# Reading a nanobody interface with a Tsi6 domain protein

A helical tyrosine, flanked by lysines and an aspartate, marked the site where a nanobody (VHH) was modelled against its target, a Tsi6 domain-containing protein from Bacteroidota. All structures and binding changes here were predicted by computation, not observed in experiments.

Target sequence: MYTDLEDNLTKKYYHEIVGKALLQAKEEYERSPDTPMNISFYNQLLDIKKTVIDHNEVYTKDEAYKKYPMAVMITRNFVAEEANIDYANMLKDIVWGISLYPTMIEE

Starting nanobody: QLQLVESGGGLVQAGGSLRLSCTASGSSYFMGWFRQGPGKEREFVAVIIGDGSITYYVDSVKGRFTISRDNAKNTLYLQMNSLKSEDTAVYYCAADPTDRFDFGYWGKGTRVTVSS

Here is the predicted structure of the unmutated complex.
């Protein structure tokens, strides 16, 4: 069961959900490489980890949503299977958290 | 409670244009258009974010549809050009006041029928 980022707004938890999302995005890309969203999500997550987490780049809310459209792309109305609801919420939280990351406490 | 009222739907020939409007009772950081075609599930069409400088579209309408907003009037627009029969649907306005990209408010929809 997924815990919303807003309920545990820490850098430790943000790193955890980015890591879990990366693992799932890689597995989905490898399982279905012909699905264009799968490689797009994997690449966006890799870039978020590199820029936000590893390099501490700072983004406004608008800049984050402009650079990382995956939150837009993964809406409840486009999710083909209910089993991906937790993953969809995780991806939306990852983008939502980008602008907040510099102000998150460590744990 | 955010209320959304769509208008501007109707019958139009393929290749034609329509402009949909949605009046909201208040502001929302995310606003968007979704549609539901006959026998299909509701699908994302377009979203507009913040002051309107950020927009996204589903690939099938990119280059033909334009989403815009007038924040002074709390009104969302969808300009639909080069309409195709597959654009036939009920079009829904949606809003997300939570800034978490979770559309919780929906209008009743406006019907668009594209004839050949």
């Amino acid at each position: 069961m997924y815990t919303d980022l807003e309920d545990n707004l820490t850098k430790k938890y943000y790193h955890e959900i980015v890591g879990k999302a990366l693992l799932q995005a890689k597995e989905e890309y490898e399982r279905s490489p012909d699905t264009p969203m799968n490689i797009s999500f994997y690449n966006q997550l890799l870039d978020i980890k590199k820029t936000v987490i590893d390099h501490n780049e700072v983004y406004t809310k608008d800049e984050a949503y402009k650079k990382y459209p995956m939150a837009v792309m993964i809406t409840r109305n486009f999710v083909a299977e209910e089993a991906n609801i937790d993953y969809a919420n995780m991806l939306k939280d990852i983008v939502w958290g980008i602008s907040l990351y510099p102000t998150m406490i460590e744990e | 409670q955010l209320q959304l009222v769509e208008s501007g739907g109707g019958l139009v020939q393929a290749g034609g244009s329509l402009r949909l409007s949605c009046t909201a009772s208040g502001s929302s950081y995310f606003m968007g258009w979704f549609r539901q075609g006959p026998g299909k599930e509701r699908e994302f069409v377009a979203v507009i974010i913040g002051d309107g400088s950020i927009t996204y579209y589903v690939d099938s309408v990119k280059g033909r549809f334009t989403i815009s907003r007038d924040n002074a009037k709390n009104t969302l627009y969808l300009q639909m050009n080069s309409l195709k029969s597959e654009d036939t649907a009920v079009y829904y306005c949606a809003a997300d006041p939570t800034d978490r990209f979770d559309f919780g408010y929906w209008g009743k929809g406006t019907r668009v029928t594209v004839s050949s």

Numbering runs sequentially along each chain, without an antibody scheme. Every replacement was made in the binder, and each mutant was compared with the baseline, the best design up to that point.

## 1. Alanine in place of Arg100

Binder Arg100 formed salt bridges with target Glu6 and Asp93 and lay against Glu6 and Trp96. Binding-wise, the alanine mutant was predicted to be impaired. It could not be placed reliably, but losing both charge and reach was a plausible cause.

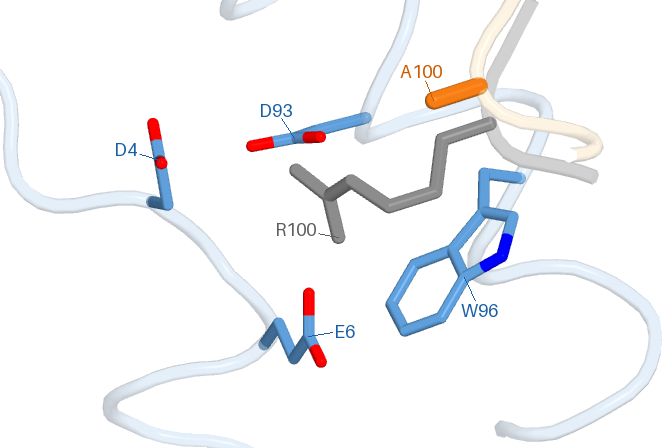
Alanine (orange) in place of Arg100 (gray), with target Asp4, Glu6, Asp93 and Trp96 in blue. Throughout, dashed lines are the polar contacts of just the one model drawn; the text follows the consensus of the predictions, so the two can differ.

## 2. Asparagine in place of both Tyr56 and Arg100

Binder Tyr56 hydrogen-bonded to the backbone of target Tyr65 and Lys66 and rested on Pro69 and Val72, while Arg100 held its salt bridges. The two asparagines were expected to weaken the complex. No dependable structure emerged, and their effects could not be separated.

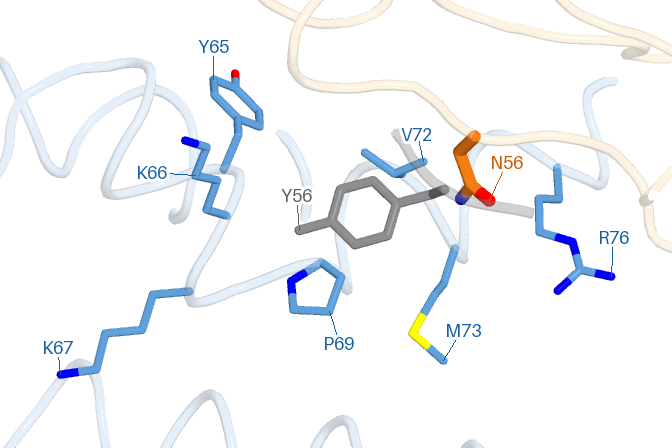
Asparagine in place of Tyr56, near target Tyr65, Lys66, Pro69 and Val72.

## 3. Phenylalanine in place of Tyr29, proline in place of Asp99

Binder Tyr29 touched target Lys61 and Tyr65 and hydrogen-bonded to Asp62; binder Asp99 paired with the charge of Lys61. With both replacements made, binding was likely to be poorer. The geometry was uncertain, so the missing hydroxyl, the missing charge and proline's rigidity all remained possible causes.

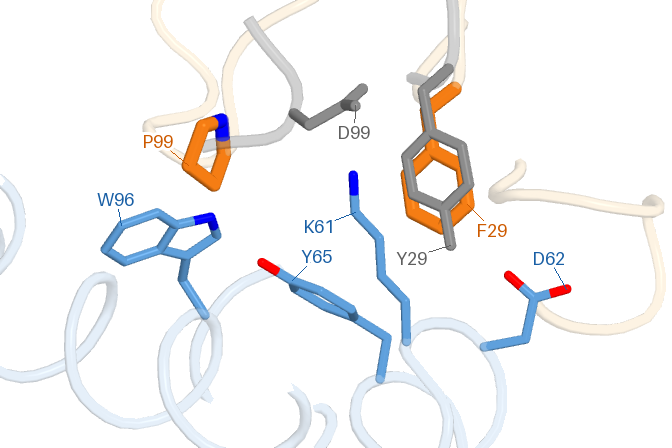
Phenylalanine in place of Tyr29 and proline in place of Asp99, with target Lys61, Asp62, Tyr65 and Trp96.

## 4. Arginine in place of Asp102

Binder Asp102 only grazed target Lys92. Predicted binding improved with arginine, and this mutant became the baseline. Arg102 formed salt bridges with target Asp4 and Asp93, lay along Asn89 and hydrogen-bonded to its backbone. Binder Phe44 also reached target Thr75. A long, positive side chain probably suited this acidic patch better than a short, negative one.

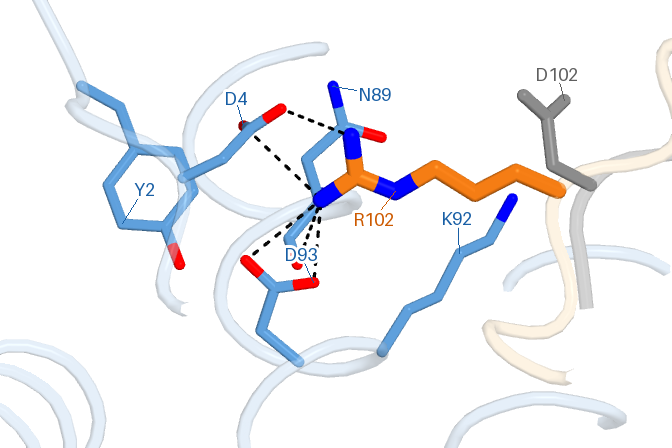
Arginine in place of Asp102, with target Asp4, Asn89, Lys92 and Asp93.

## 5. Tryptophan in place of both Tyr56 and Asp99

Binder Tyr56 still bonded to the target backbone. Asp99 now supplemented its Lys61 salt bridge with hydrogen bonds to target Trp96 and, through its own backbone, Tyr65. The tryptophans were expected to loosen the complex. Both packed against the target, but the hydrogen bonds at position 56 and the salt bridge at 99 disappeared, suggesting that bulk could not substitute for polar pairing.

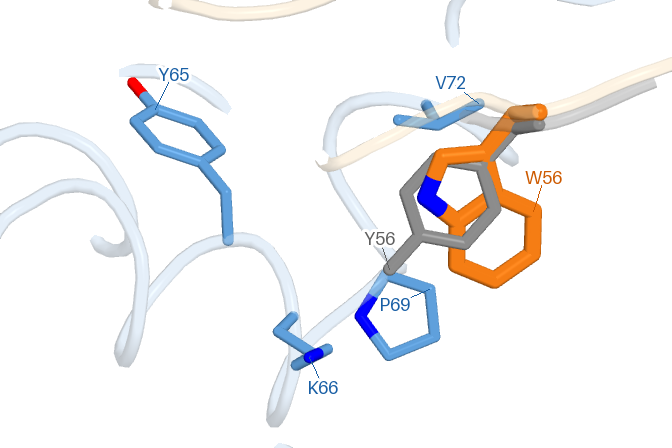
Tryptophan in place of Tyr56, with target Tyr65, Lys66, Pro69 and Val72.

## 6. Phenylalanine in place of Arg100

In this baseline, binder Arg100 bridged target Asp4 and Glu6 and leaned on Trp96. With phenylalanine there, binding was likely to be far poorer. The ring contacted Glu6 and Trp96 but could form no salt bridges, which pointed to charge as the missing ingredient.

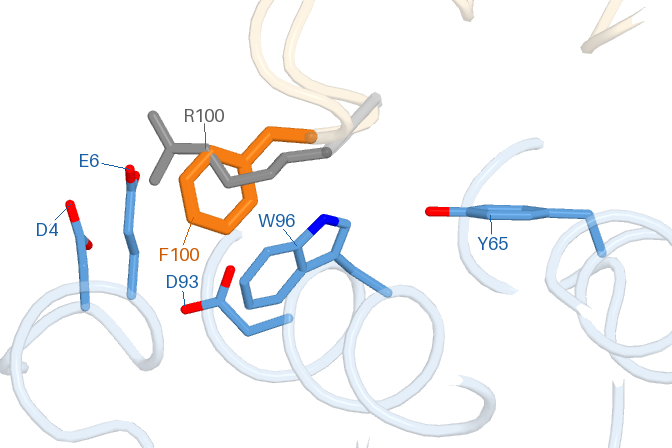
Phenylalanine in place of Arg100, with target Asp4, Glu6 and Trp96.

## 7. Glutamate in place of Gly52

Binder Gly52 had no consistent contact with the target. In computed binding, the glutamate mutant was improved, and it was carried forward. Glu52 settled against target Asp62, the backbones of binder residues 51 and 52 hydrogen-bonded to that aspartate, and binder Ile49 met target Tyr65. These gains apparently outweighed bringing two negative charges together.

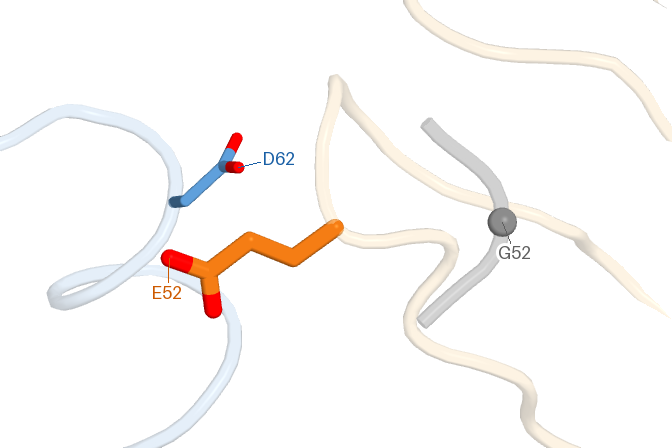
Glutamate in place of Gly52 beside target Asp62, with the earlier binder overlaid on the new pose.

## 8. Lysine in place of Phe30, arginine in place of Tyr56

Binder Phe30 rested on target Tyr65; binder Tyr56 bonded to that residue's backbone and covered Pro69 and Val72. The pair was expected to weaken the complex greatly. No trustworthy arrangement was found, although charged groups may have been poorly tolerated on these largely nonpolar surfaces.

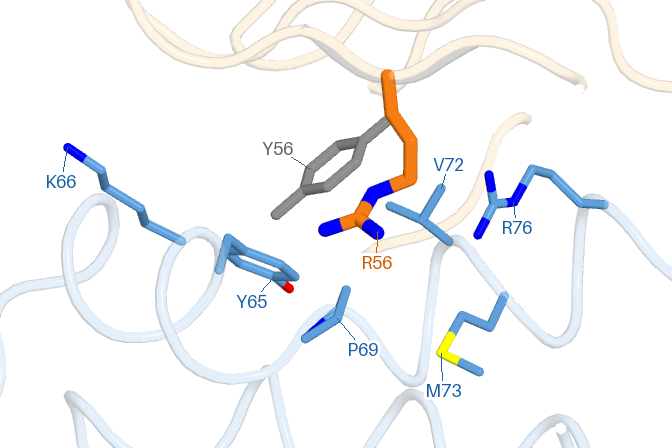
Arginine in place of Tyr56, overlaid on the earlier pose, near target Tyr65, Pro69, Val72 and Arg76.

## 9. Serine in place of Arg100

Binder Arg100 still engaged target Asp4, Glu6 and Trp96. With serine substituted, binding was likely to be much poorer. Ser100 merely brushed target Lys92 and Trp96, and two binder hydrogen bonds to Asp62 vanished as well. A short, neutral side chain seemed unable to supply either the charge or the packing.

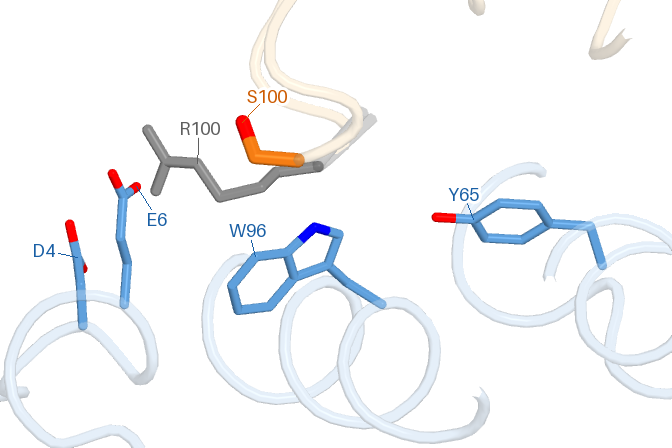
Serine in place of Arg100, with target Asp4, Glu6, Tyr65 and Trp96.

## 10. Asparagine in place of Arg100

This time asparagine alone replaced the arginine that paired with target Asp4 and Glu6. Predicted binding was severely impaired. Asn100 kept contact with target Trp96 but lost both salt bridges, so polarity without charge appeared insufficient.

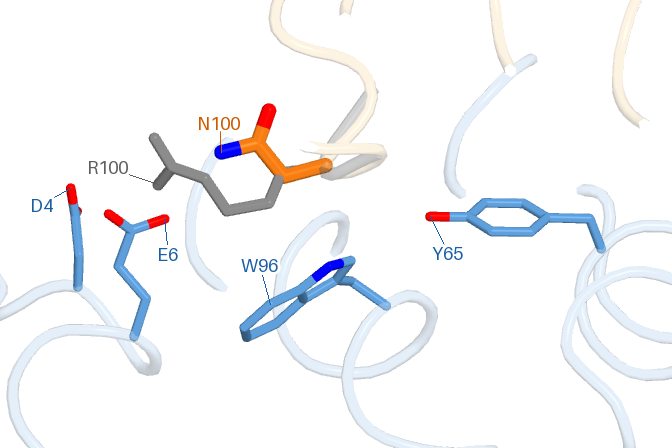
Asparagine in place of Arg100, with target Asp4, Glu6, Tyr65 and Trp96.

## 11. Isoleucine in place of Phe30

Binder Phe30 sat against target Tyr65. Isoleucine was expected to strengthen the complex, and it joined the baseline. Ile30 preserved that contact, while binder Phe101 gained packing with target Tyr65 and Lys92, and binder Val47 left target Val72. The smaller hydrophobic side chain may have let Phe101 settle closer.

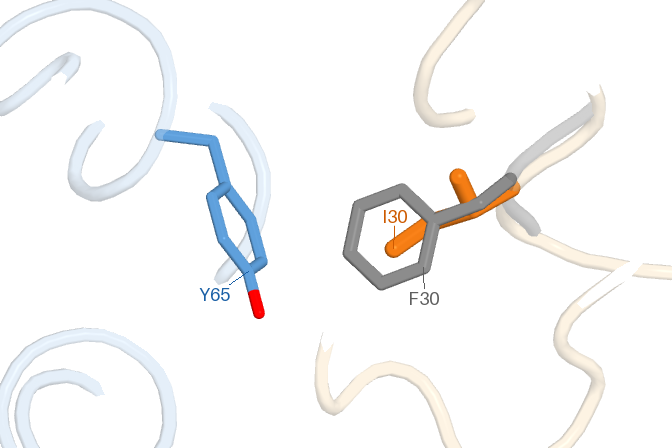
Isoleucine in place of Phe30, beside target Tyr65.

## 12. Glutamine in place of Tyr29, asparagine in place of Phe101

Binder Tyr29 contacted target Lys61, Asp62 and Tyr65, while binder Phe101 spanned target Tyr65, Ala71, Val72, Thr75 and Lys92. With both rings replaced, binding was likely to be far poorer. The mutant had no reliable placement. Lost aromatic packing was a reasonable explanation, though neither position could be singled out.

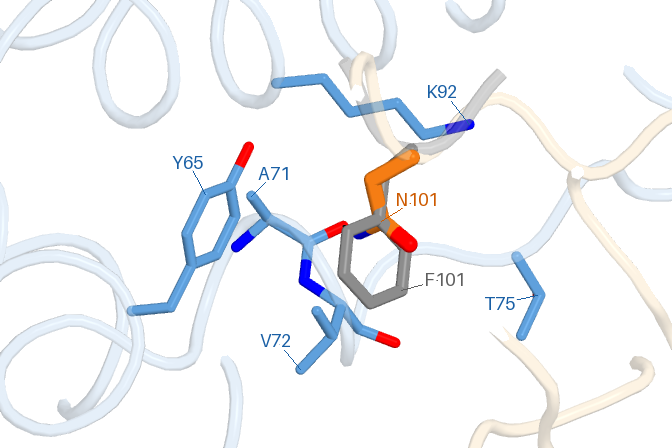
Asparagine in place of Phe101, with target Tyr65, Ala71, Val72, Thr75 and Lys92.

## 13. Threonine in place of Asp51, methionine in place of Phe101

Binder Asp51 bonded to target Asp62 through its backbone, and Phe101 occupied the patch around target Ala71. The double mutant had improved predicted binding and became the baseline. Thr51 added a side-chain hydrogen bond to Asp62, Met101 kept the ring's partners, and binder Val47 regained target Val72. Trading an acid for a hydroxyl beside Asp62 plausibly helped, but neither replacement was tested alone.

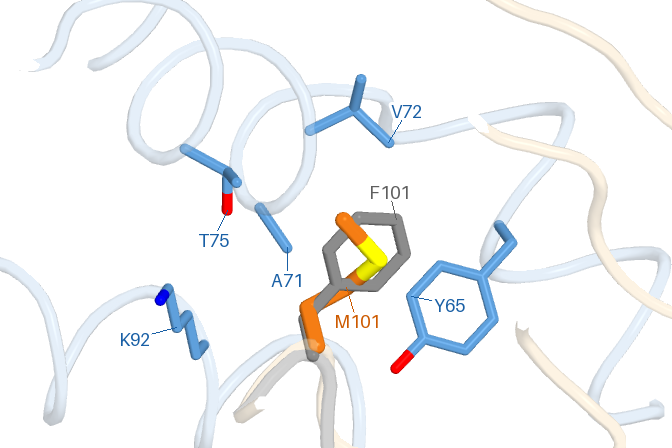
Methionine in place of Phe101, with target Tyr65, Ala71, Val72, Thr75 and Lys92.

## 14. Threonine in place of Arg102

Binder Arg102 linked target Asp4, Asp93 and Asn89. Threonine was expected to weaken the complex. Thr102 made only glancing contact with target Lys92, as aspartate had, supporting the inference that this position needed length and positive charge.

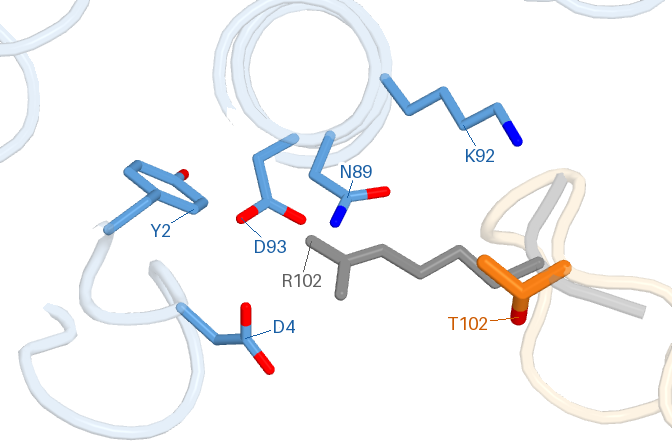
Threonine in place of Arg102, with target Asp4, Asn89, Lys92 and Asp93.

## 15. Alanine in place of Asp96, phenylalanine in place of Met101

Binder Asp96 had no lasting target contact, whereas Met101 covered the patch around target Ala71. With both replacements made, binding was likely to be better, and both were kept. Ala96 likewise lacked a steady partner. Phe101 left target Lys92 and bonded through its backbone to Tyr65, while binder Tyr56 and Asp99 regained hydrogen bonds to the target's Lys66 backbone and Trp96, respectively. Alanine may have acted through loop shape, but the contacts did not establish which replacement helped.

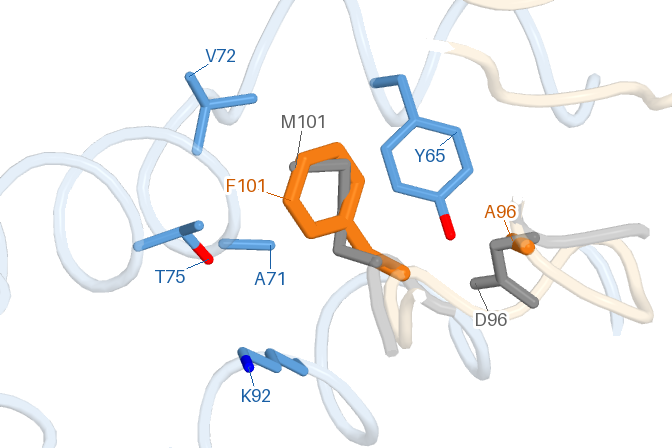
Phenylalanine in place of Met101 and alanine in place of Asp96, with target Tyr65, Ala71, Val72 and Thr75.

## 16. Proline in place of Phe101

Binder Phe101 lay across target Tyr65, Ala71, Val72 and Thr75. In modelled binding, the proline mutant was badly impaired. Pro101 touched target Tyr65, Ala71 and Lys92 but missed Val72 and Thr75. It was probably too short to cover the patch and may also have strained the loop.

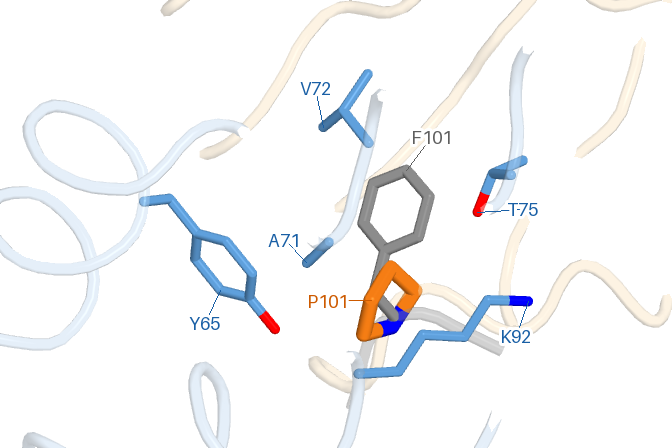
Proline in place of Phe101, with target Tyr65, Ala71, Val72, Thr75 and Lys92.

## 17. Phenylalanine in place of Asp99

Binder Asp99 held a salt bridge to target Lys61 and hydrogen bonds to Tyr65 and Trp96. Phenylalanine was expected to weaken the complex sharply. Phe99 lay on another target surface, comprising Pro36, Met37, Ser40, Phe41 and Met73, and binder Ile30 and Phe44 lost packing. The aspartate had probably helped hold its loop in position.

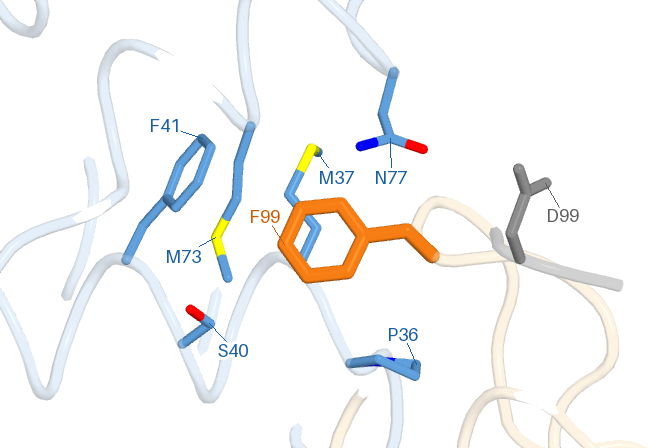
Phenylalanine in place of Asp99 near target Pro36, Met37, Phe41 and Met73, with the earlier binder overlaid on the new pose.

## 18. Histidine in place of Thr51, phenylalanine in place of Asp99

Binder Thr51 hydrogen-bonded to target Asp62, and binder Asp99 engaged target Lys61, Tyr65 and Trp96. With this pair introduced, binding was likely to be much poorer. The nanobody sat differently, with His51 lacking steady contact and Phe99 again near target Met37. Since phenylalanine alone had caused a large predicted loss, histidine's share remained unclear.

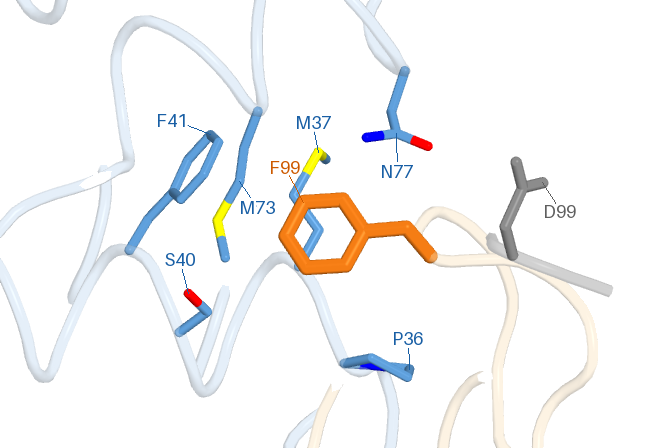
Phenylalanine in place of Asp99 near target Met37, Phe41, Met73 and Asn77, with the earlier binder overlaid on the new pose.

## 19. Valine in place of Tyr56

Binder Tyr56 bonded to the backbone of target Tyr65 and Lys66 and covered Pro69 and Val72. Predicted binding was greatly impaired with valine. Val56 touched target Val72 and Arg76 but lost Pro69 and the hydrogen bonds, suggesting that tyrosine's reach and hydroxyl mattered beyond simple hydrophobicity.

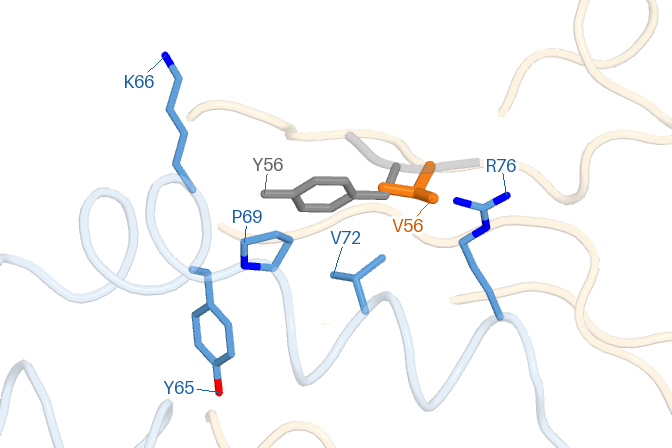
Valine in place of Tyr56, with target Tyr65, Lys66, Pro69, Val72 and Arg76.

## The best design and what the predictions favored

Mutant 15 ranked highest, with a confidently modelled interface and far better predicted binding than the start. It differed from the start by carrying Ile30, Thr51, Glu52, Ala96 and Arg102.

Final nanobody: QLQLVESGGGLVQAGGSLRLSCTASGSSYIMGWFRQGPGKEREFVAVIIGTESITYYVDSVKGRFTISRDNAKNTLYLQMNSLKSEDTAVYYCAAAPTDRFRFGYWGKGTRVTVSS

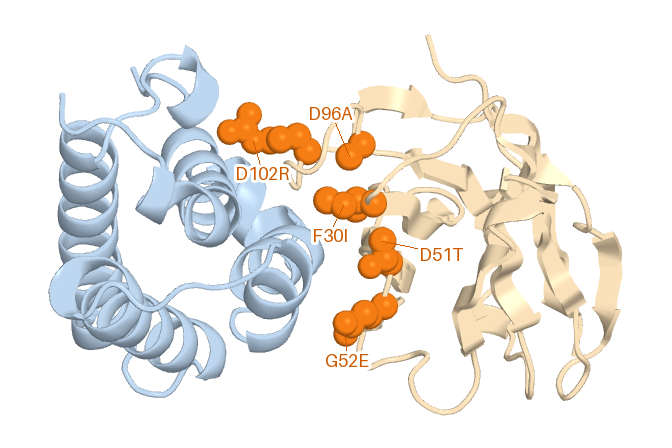
The whole final complex, with the target pale blue, the binder pale orange and the side chains that differ from the start as orange spheres.

The predictions favored a binder whose residues 99 to 102 matched the target's chemistry closely. That meant aspartate at 99 facing target Lys61, and arginines at 100 and 102 facing the acidic patch of Asp4, Glu6 and Asp93. Position 101 suited a large hydrophobic side chain, phenylalanine or methionine, over target Tyr65, Ala71, Val72 and Thr75.

Elsewhere, they favored binder Tyr56 for combining packing with bonds to the target backbone, isoleucine at 30 against target Tyr65, and glutamate over glycine at 52 beside target Asp62. Binder Tyr29, Thr51 and Ala96 belonged to the best design but were never tested individually.

The changes to avoid, by these predictions, were removing the positive charge at 100 or 102, putting a bulky ring at 99, shortening Tyr56 and placing proline at 101.